# A nanobody against the regulatory protein ArsR

A threonine near the end of a helix marked this site on ArsR, a regulatory protein from Actinomycetes. In the starting model, the nanobody's CDR1 hydrogen-bonded to its backbone while CDR3 rested against it.

Target sequence: MSLRKPTSTPETAQPEHPRHQLAEDLAHPVRFSLTAALAATDETEFAVLRDHLQVSDSVLSRQASALETSGIVRIRKGYIGKRPRTWLSLTKAGRDIWAQHLAALQAIASGS

Starting nanobody: EVQLVESGGGLVQAGGSLRLSCVASGIDISTHGMAWYRQPPGNERDWVATIAGKSTAYADSVKGRFTVSRDNAKNTLYLQMNSLEPEDTATYYCWDYRKRIWGQGTLVTVSS

The predicted pose of the binder on its target:
């Protein structure tokens, strides 16, 4: 018989739950922490960020690369003298997605 | 061989709408950060919109008027452009953050 109840709720369609505004890329704890740290600055050197986040080189590199392929983080490579150096920053899109993610978390936490 | 091919550009009156498409081949874009950029005549490319997973972000100049989306089944990125203004006149390019490739561009001309 009918598996649908289209007429039982004549009210307007309710807005989607706030969790749908969360960025999946930012669910990982290291990516979250990395994005939060970058949001506080214009650009941060890899080693400084690694030490702040208390992670290995490989962990930071892997998680930053994941965010780069999503368009959230920009990775800039260069040199100081003969030594390679890497700097990380949020893209414009990354700063907006971070703000949206925080707003969604706040809405969830407050029962909205 | 990886390619991004934009289409849907054309001449439109101010206040009008267009939908741009970017068809990807040789890659699966469902897990990639993707973006739209535009290059007004005689100017540099400006960021327009980014989609990463379900998250979207927009340049201030297009917020509320443009919507970025994708159809993973068709491996296609879209830009819905409403309430077009003459300042939106540009060649529009699709960008893949993971592969770091551009499409060939599609021209949008908005006449007053």
């Amino acid at each position: 018989m009918s598996l649908r109840k289209p007429t039982s709720t004549p009210e307007t369609a309710q807005p989607e739950h706030p969790r749908h505004q969360l960025a999946e890329d930012l669910a990982h704890p290291v990516r979250f922490s990395l994005t939060a740290a970058l949001a506080a600055t214009d650009e941060t050197e890899f080693a400084v960020l690694r030490d702040h986040l208390q992670v290995s080189d490989s962990v930071l590199s892997r998680q930053a690369s994941a965010l780069e392929t999503s368009g959230i983080v920009r990775i800039r490579k260069g040199y100081i003298g003969k030594r390679p150096r890497t700097w990380l920053s949020l893209t414009k899109a990354g700063r907006d997605i971070w703000a949206q993610h925080l707003a969604a978390l706040q809405a969830i936490a407050s029962g909205s | 061989e990886v390619q991004l091919v934009e289409s849907g550009g054309g001449l439109v009156q101010a206040g009008g709408s267009l939908r741009l498409s970017c068809v990807a081949s040789g890659i699966d874009i469902s897990t990639h950060g993707m973006a739209w950029y535009r290059q007004p005549p005689g100017n540099e490319r400006d960021w327009v919109a980014t989609i990463a997973g379900k998250s979207t972000a927009y340049a201030d100049s297009v917020k509320g008027r443009f919507t970025v989306s994708r159809d993973n089944a068709k491996n296609t990125l879209y830009l819905q452009m409403n309430s077009l203004e003459p300042e939106d006149t540009a060649t529009y390019y699709c960008w893949d953050y993971r592969k770091r490739i551009w499409g060939q561009g599609t021209l949008v001309t908005v006449s007053s």

All structures and binding outcomes here were computed, and none was measured. Numbering runs sequentially along each chain and follows no antibody scheme.

Binder G33 made that backbone bond with target T69, beside binder Y97 and R98. Salt bridges joined binder R100 to target E68 and binder K63 to target D96. CDR2 and framework W47 lay along the target helix spanning K92 to Q100. Each design was built on the best one so far, called the working design.

## CDR2 and the target loop at L22

Our calculations indicated that G53S/S55N favored complex formation with the target. Binder S55 had touched only target I97. The longer N55 kept that contact, reached target A23 and hydrogen-bonded to the backbone of target L22, a natural partner for an amide. Binder S53 brushed target E24 and D25, where glycine had made no steady contact, and binder H32 settled against target T69. The new hydrogen bond was a plausible source of the gain, though neither mutation was tested alone. Both entered the working design.

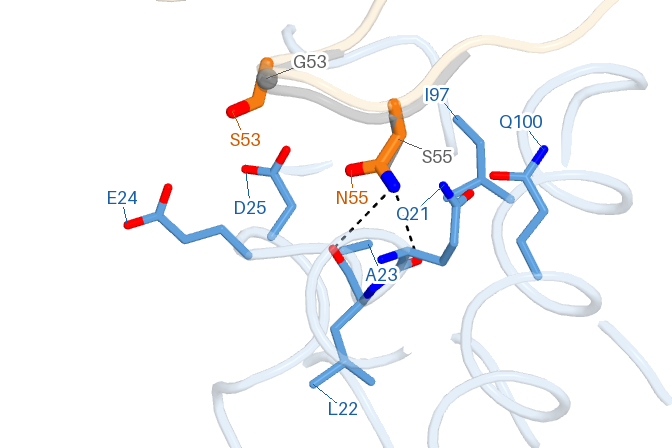
G53S/S55N near target L22, A23, E24, D25 and I97, with old side chains gray, new ones orange and target residues blue. Here and below, any dashes link polar atoms that lie close in one sampled model; the text follows the consensus of the predictions, so the two can differ.

Against the working design, A52T/N55D was predicted to be far weaker. Binder A52 had grazed target S70 and I97, but the variant could not be placed reliably. Branched threonine may have crowded that spot, while aspartate lacked the hydrogen-bond donor of asparagine and brought negative charge near target E24 and D25.

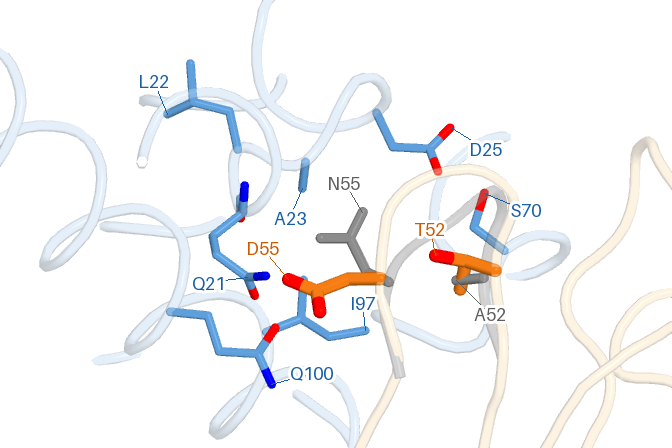
A52T/N55D laid onto the earlier pose, near target L22, A23, S70 and I97.

## Around target T69 and E68

After G33S/Y97W, the binder was expected to bind far more loosely, and no dependable complex emerged. Binder G33 had met target T69 backbone to backbone, and binder Y97 had leaned on target T69 and G71. Extra bulk at either position may have prevented such a close approach.

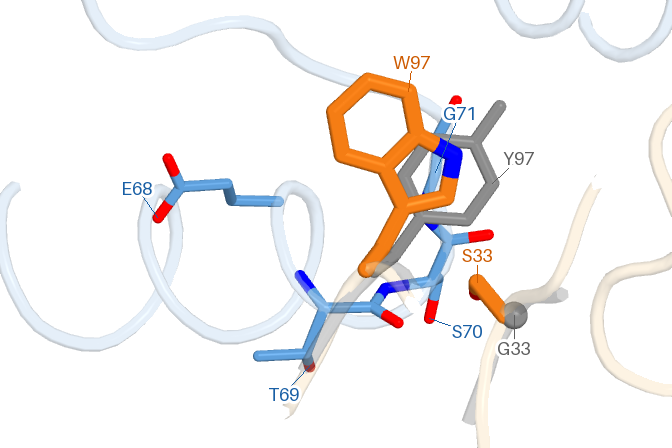
G33S/Y97W laid onto the earlier pose, near target T69, S70 and G71.

For predicted binding, A52L/R100S was very harmful. The pose was uncertain, but serine could not replace the salt bridge from binder R100 to target E68. Leucine may also have been too large for the space beside target S70 and I97.

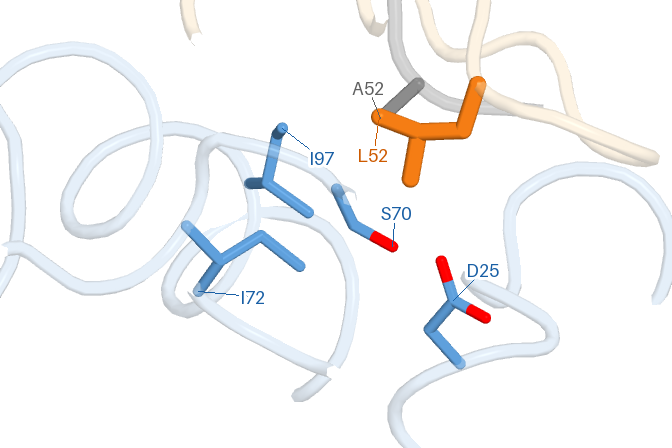
A52L near target D25, S70, I72 and I97.

## The flanks of CDR2

With S53Y/K54Q in place, the modelled binder fell far short of the working design. Binder S53 had only skimmed target E24 and D25, as binder K54 had target R19, H20 and L22. The variant found no convincing pose, and those light contacts did not explain so large a loss.

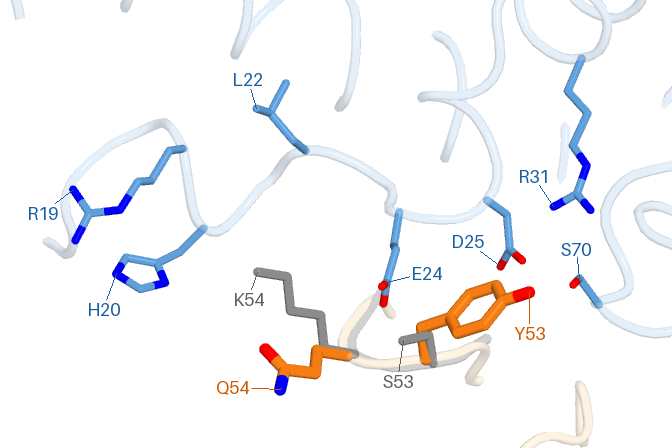
S53Y/K54Q laid onto the earlier pose, near target R19, H20, E24 and D25.

The binder bearing Y58L/R100V was predicted to stick far worse than the working design, and its placement was unresolved. Binder Y58 had made only glancing contact with target D96. The more evident cost was at binder position 100, where a short, neutral valine could not pair with target E68.

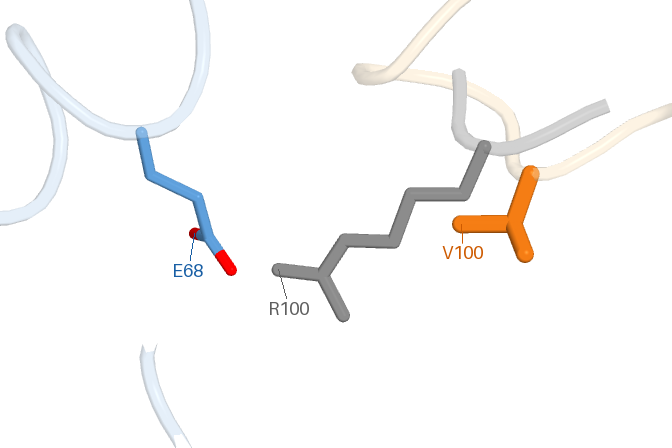
R100V laid onto the earlier pose, beside target E68.

Our calculations indicated that K54W/Y58S strongly disfavored complex formation. Both original residues had sat lightly on the target, and no trustworthy pose showed what replaced their contacts. Tryptophan may have been hard to fit beside target L22, or losing the tyrosine ring may have unsettled CDR2.

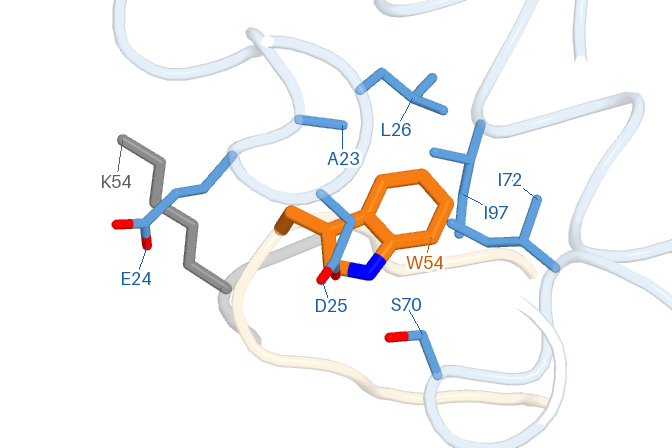
K54W laid onto the earlier pose, near target A23, E24, D25 and L26.

## CDR1 and CDR3 at the helix end

Compared with the working design, G33T/R100Q was computed to be far weaker. The nanobody moved to a different pose, with binder T33 against target H52 and binder Q100 against target T41. These contacts replaced the backbone bond to target T69 and the salt bridge to target E68, suggesting that the original site no longer suited it.

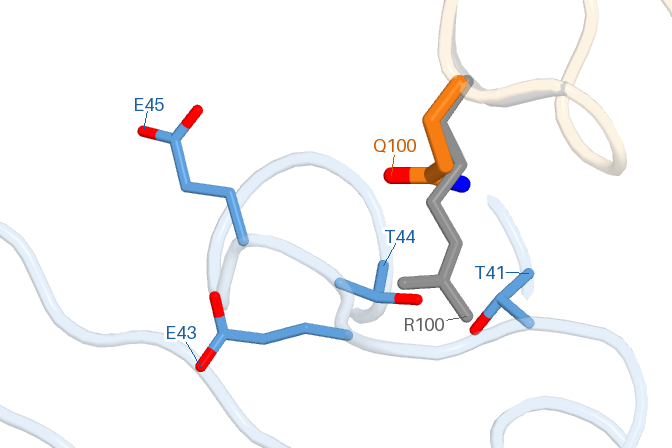
R100Q near target T41, E43, T44 and E45, with the old binder laid onto the new pose.

After G33A/R98Y, the predicted grip was far looser, with no clear binding arrangement. Binder G33 and R98 had both contacted target T69. Even a methyl group may have been too much at position 33, although the rigid ring introduced at 98 could also have interfered.

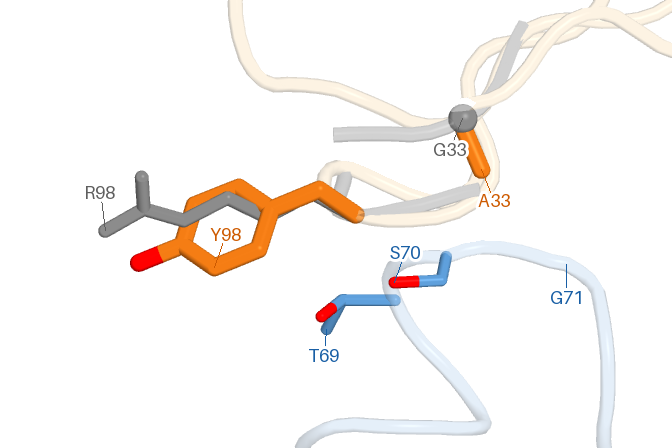
G33A/R98Y laid onto the earlier pose, near target T69, S70 and G71.

## Across the site, from target L22 to G71

N55G/Y97L was very harmful to computed binding and left the pose in doubt. Glycine removed the amide that had reached the backbone of target L22, along with side-chain contact with target A23 and I97. Leucine replaced the flat ring that had lain against target T69 and G71, so both ends of the site may have suffered.

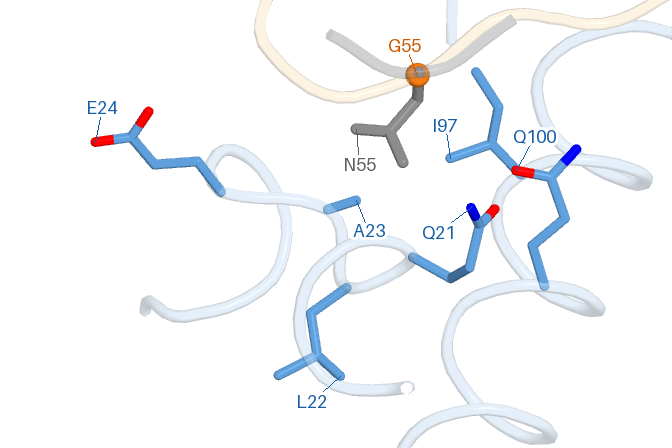
N55G laid onto the earlier pose, near target Q21, L22, A23 and I97.

With S53R/R98S in place, the binder was predicted to underperform the working design by a wide margin. Binder R53 formed salt bridges with target E24 and D25, which serine had only brushed. However, the pose shifted, binder S98 scarcely reached target T69, and binder H32 lost its contact there. Attractive charge pairs at one edge may have come at the expense of the fit elsewhere.

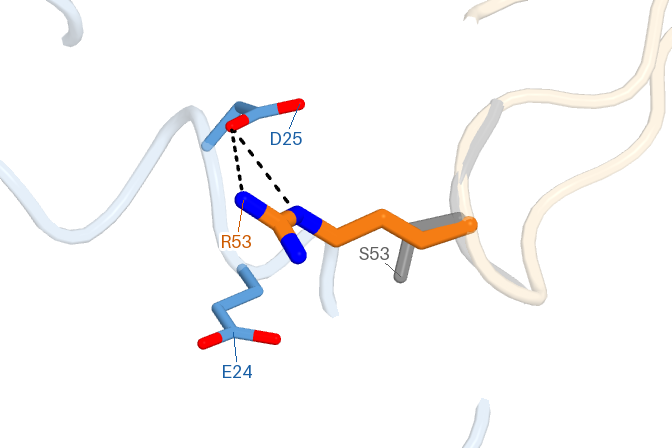
S53R beside target E24 and D25.

The binder bearing G33S/R100H was expected to stick far worse than the working design and could not be positioned with confidence. Serine again added a side chain where the binder backbone had met target T69. Histidine, shorter than arginine and mostly neutral, was probably a poor partner for target E68.

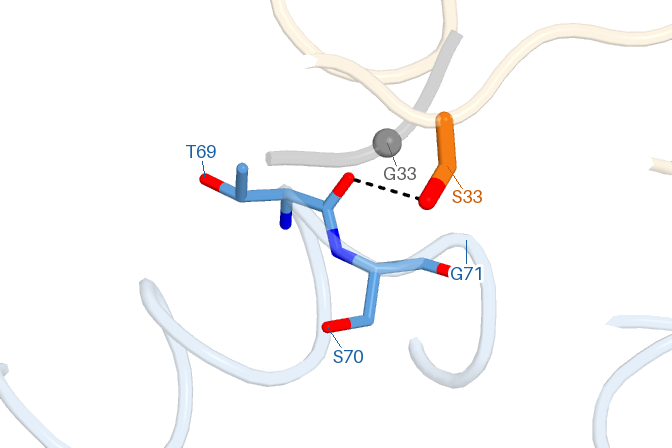
G33S beside target T69, S70 and G71.

## The target's acidic residues

Our calculations indicated that S53R/R98K strongly disfavored complex formation. No reliable pose showed whether binder R53 reached target E24 and D25, or whether binder K98 still met target T69. Because lysine preserved the charge at 98, suspicion fell on the long arginine at 53, now shared by two weaker designs.

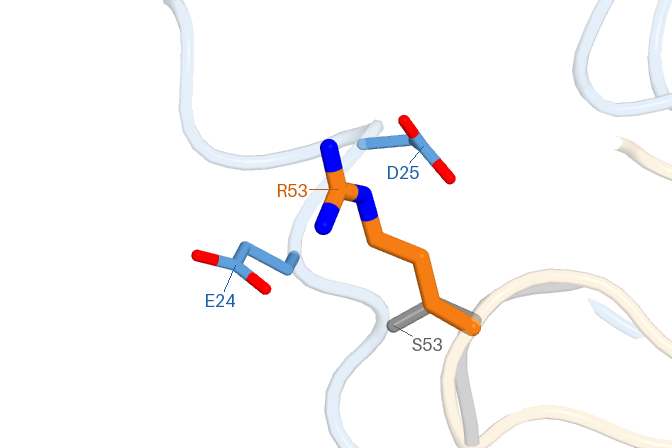
S53R laid onto the earlier pose, beside target E24 and D25.

Relative to the working design, A52K/R100E came out far weaker in the prediction, without a settled pose. Glutamate put a like charge where binder R100 had paired with target E68, probably turning attraction into repulsion. Lysine also needed much more room than alanine near target S70 and I97.

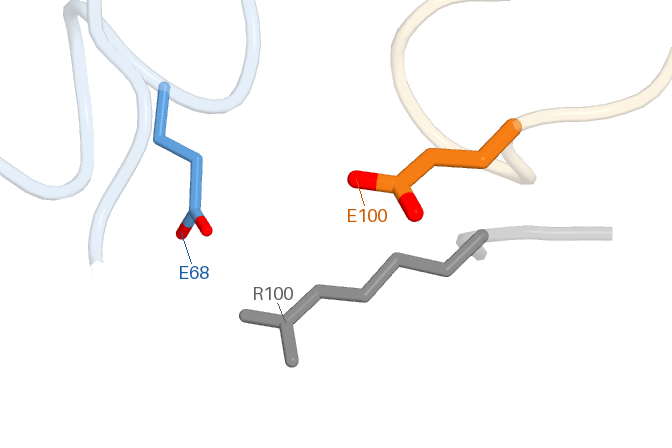
R100E beside target E68.

After S53A/R100W, the binder was predicted to hold far more loosely, and its orientation was unclear. Alanine removed only a hydroxyl near target E24 and D25, whereas tryptophan gave up the salt bridge to target E68. Size was probably no substitute for charge at binder position 100.

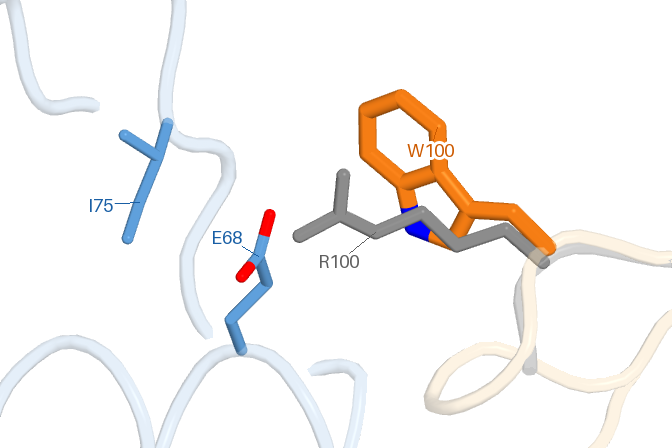
R100W laid onto the earlier pose, near target E68 and I75.

## The binder residues surrounding target T69

For modelled binding, G33D/R98G was very harmful, and no credible complex was found. Aspartate added bulk and negative charge at the backbone bond to target T69, close to acidic target E68. Glycine removed the arginine side chain that had rested on target T69, and this design could not separate the two effects.

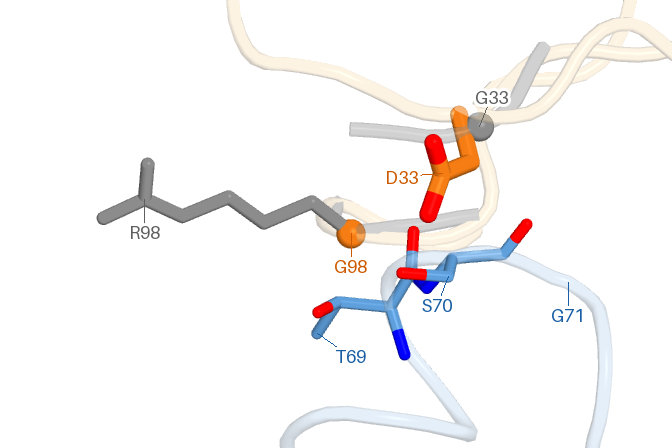
G33D/R98G laid onto the earlier pose, near target T69, S70 and G71.

With H32D/K54D in place, the binder lagged far behind the working design in the calculations and had no well-defined pose. Binder H32 had lain against target T69, and binder K54 had grazed target R19, H20 and L22. The added carboxylates may have been repelled by a target surface already carrying E24, D25 and E68.

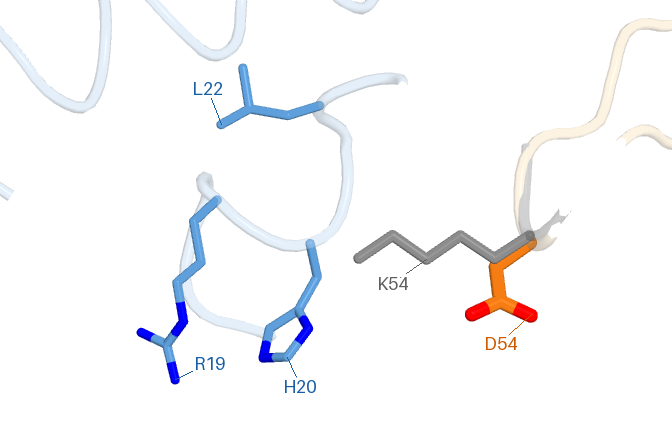
K54D laid onto the earlier pose, near target R19, H20 and L22.

The binder bearing M34I/R98G was predicted to stick better than the working design, and both mutations were kept. Binder position 34 made no steady target contact before or after, and binder G98 only brushed target E68 and T69. Binder K63 lost its salt bridge to target D96, and binder Y97 lost contact with target T69, so these changes did not explain the gain. Isoleucine may have supported CDR1 from within, or glycine may have let CDR3 relax.

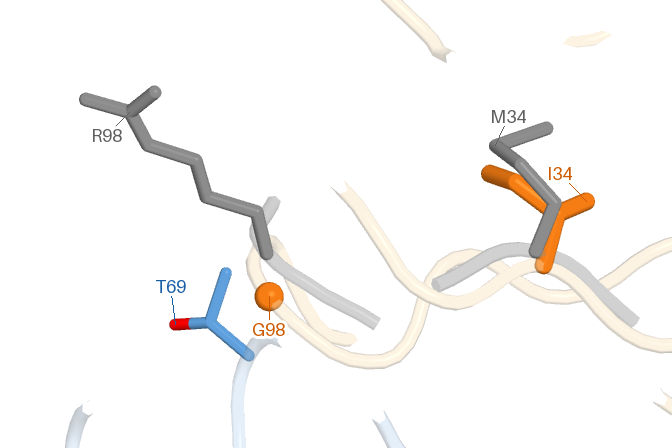
M34I/R98G with target T69.

## The whole interface

The best design overall carried G53S/S55N and M34I/R98G. It was predicted to bind far better than the starting nanobody, and its interface was modelled with confidence.

Final sequence: EVQLVESGGGLVQAGGSLRLSCVASGIDISTHGIAWYRQPPGNERDWVATIASKNTAYADSVKGRFTVSRDNAKNTLYLQMNSLEPEDTATYYCWDYGKRIWGQGTLVTVSS

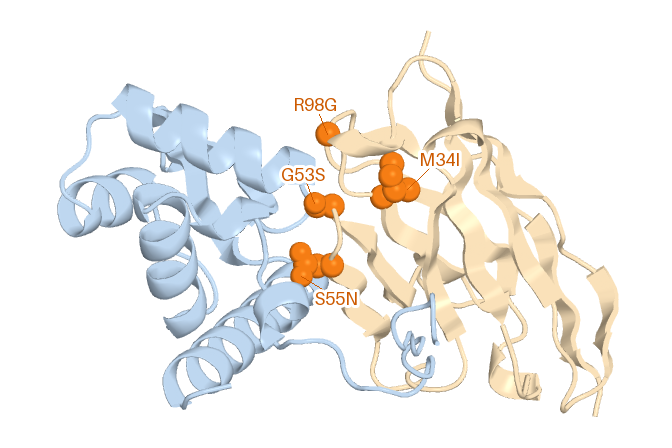
The final complex, with the target pale blue, the binder pale orange and side chains that differ from the start as orange spheres.

## What ArsR wanted from a binder

The predictions favored a close fit around target T69, with binder G33 making the backbone bond, binder H32 alongside, and the ring of binder Y97 over target G71. They also favored a long, positive side chain, binder R100, opposite target E68.

In CDR2, the favored design had an amide at binder N55, which ended up hydrogen-bonded to the backbone of target Q21 and L22. Binder W47, T50 and A57 covered the target helix around K92, A93 and D96, while the backbones of binder T56 and Y58 bonded to target Q100 and D96, respectively. Of these helix-facing residues, only Y58 was varied. Neither binder R98 nor the salt bridge from binder K63 appeared essential.

The predictions argued against any side chain at binder position 33, larger residues at 52, bulky ones at 53, added negative charge near the target's acidic residues, and replacement of binder R100. Designs that replaced binder K54, N55, Y58 or Y97 also fared poorly. Because every mutation came paired with another, each of these preferences remained an inference.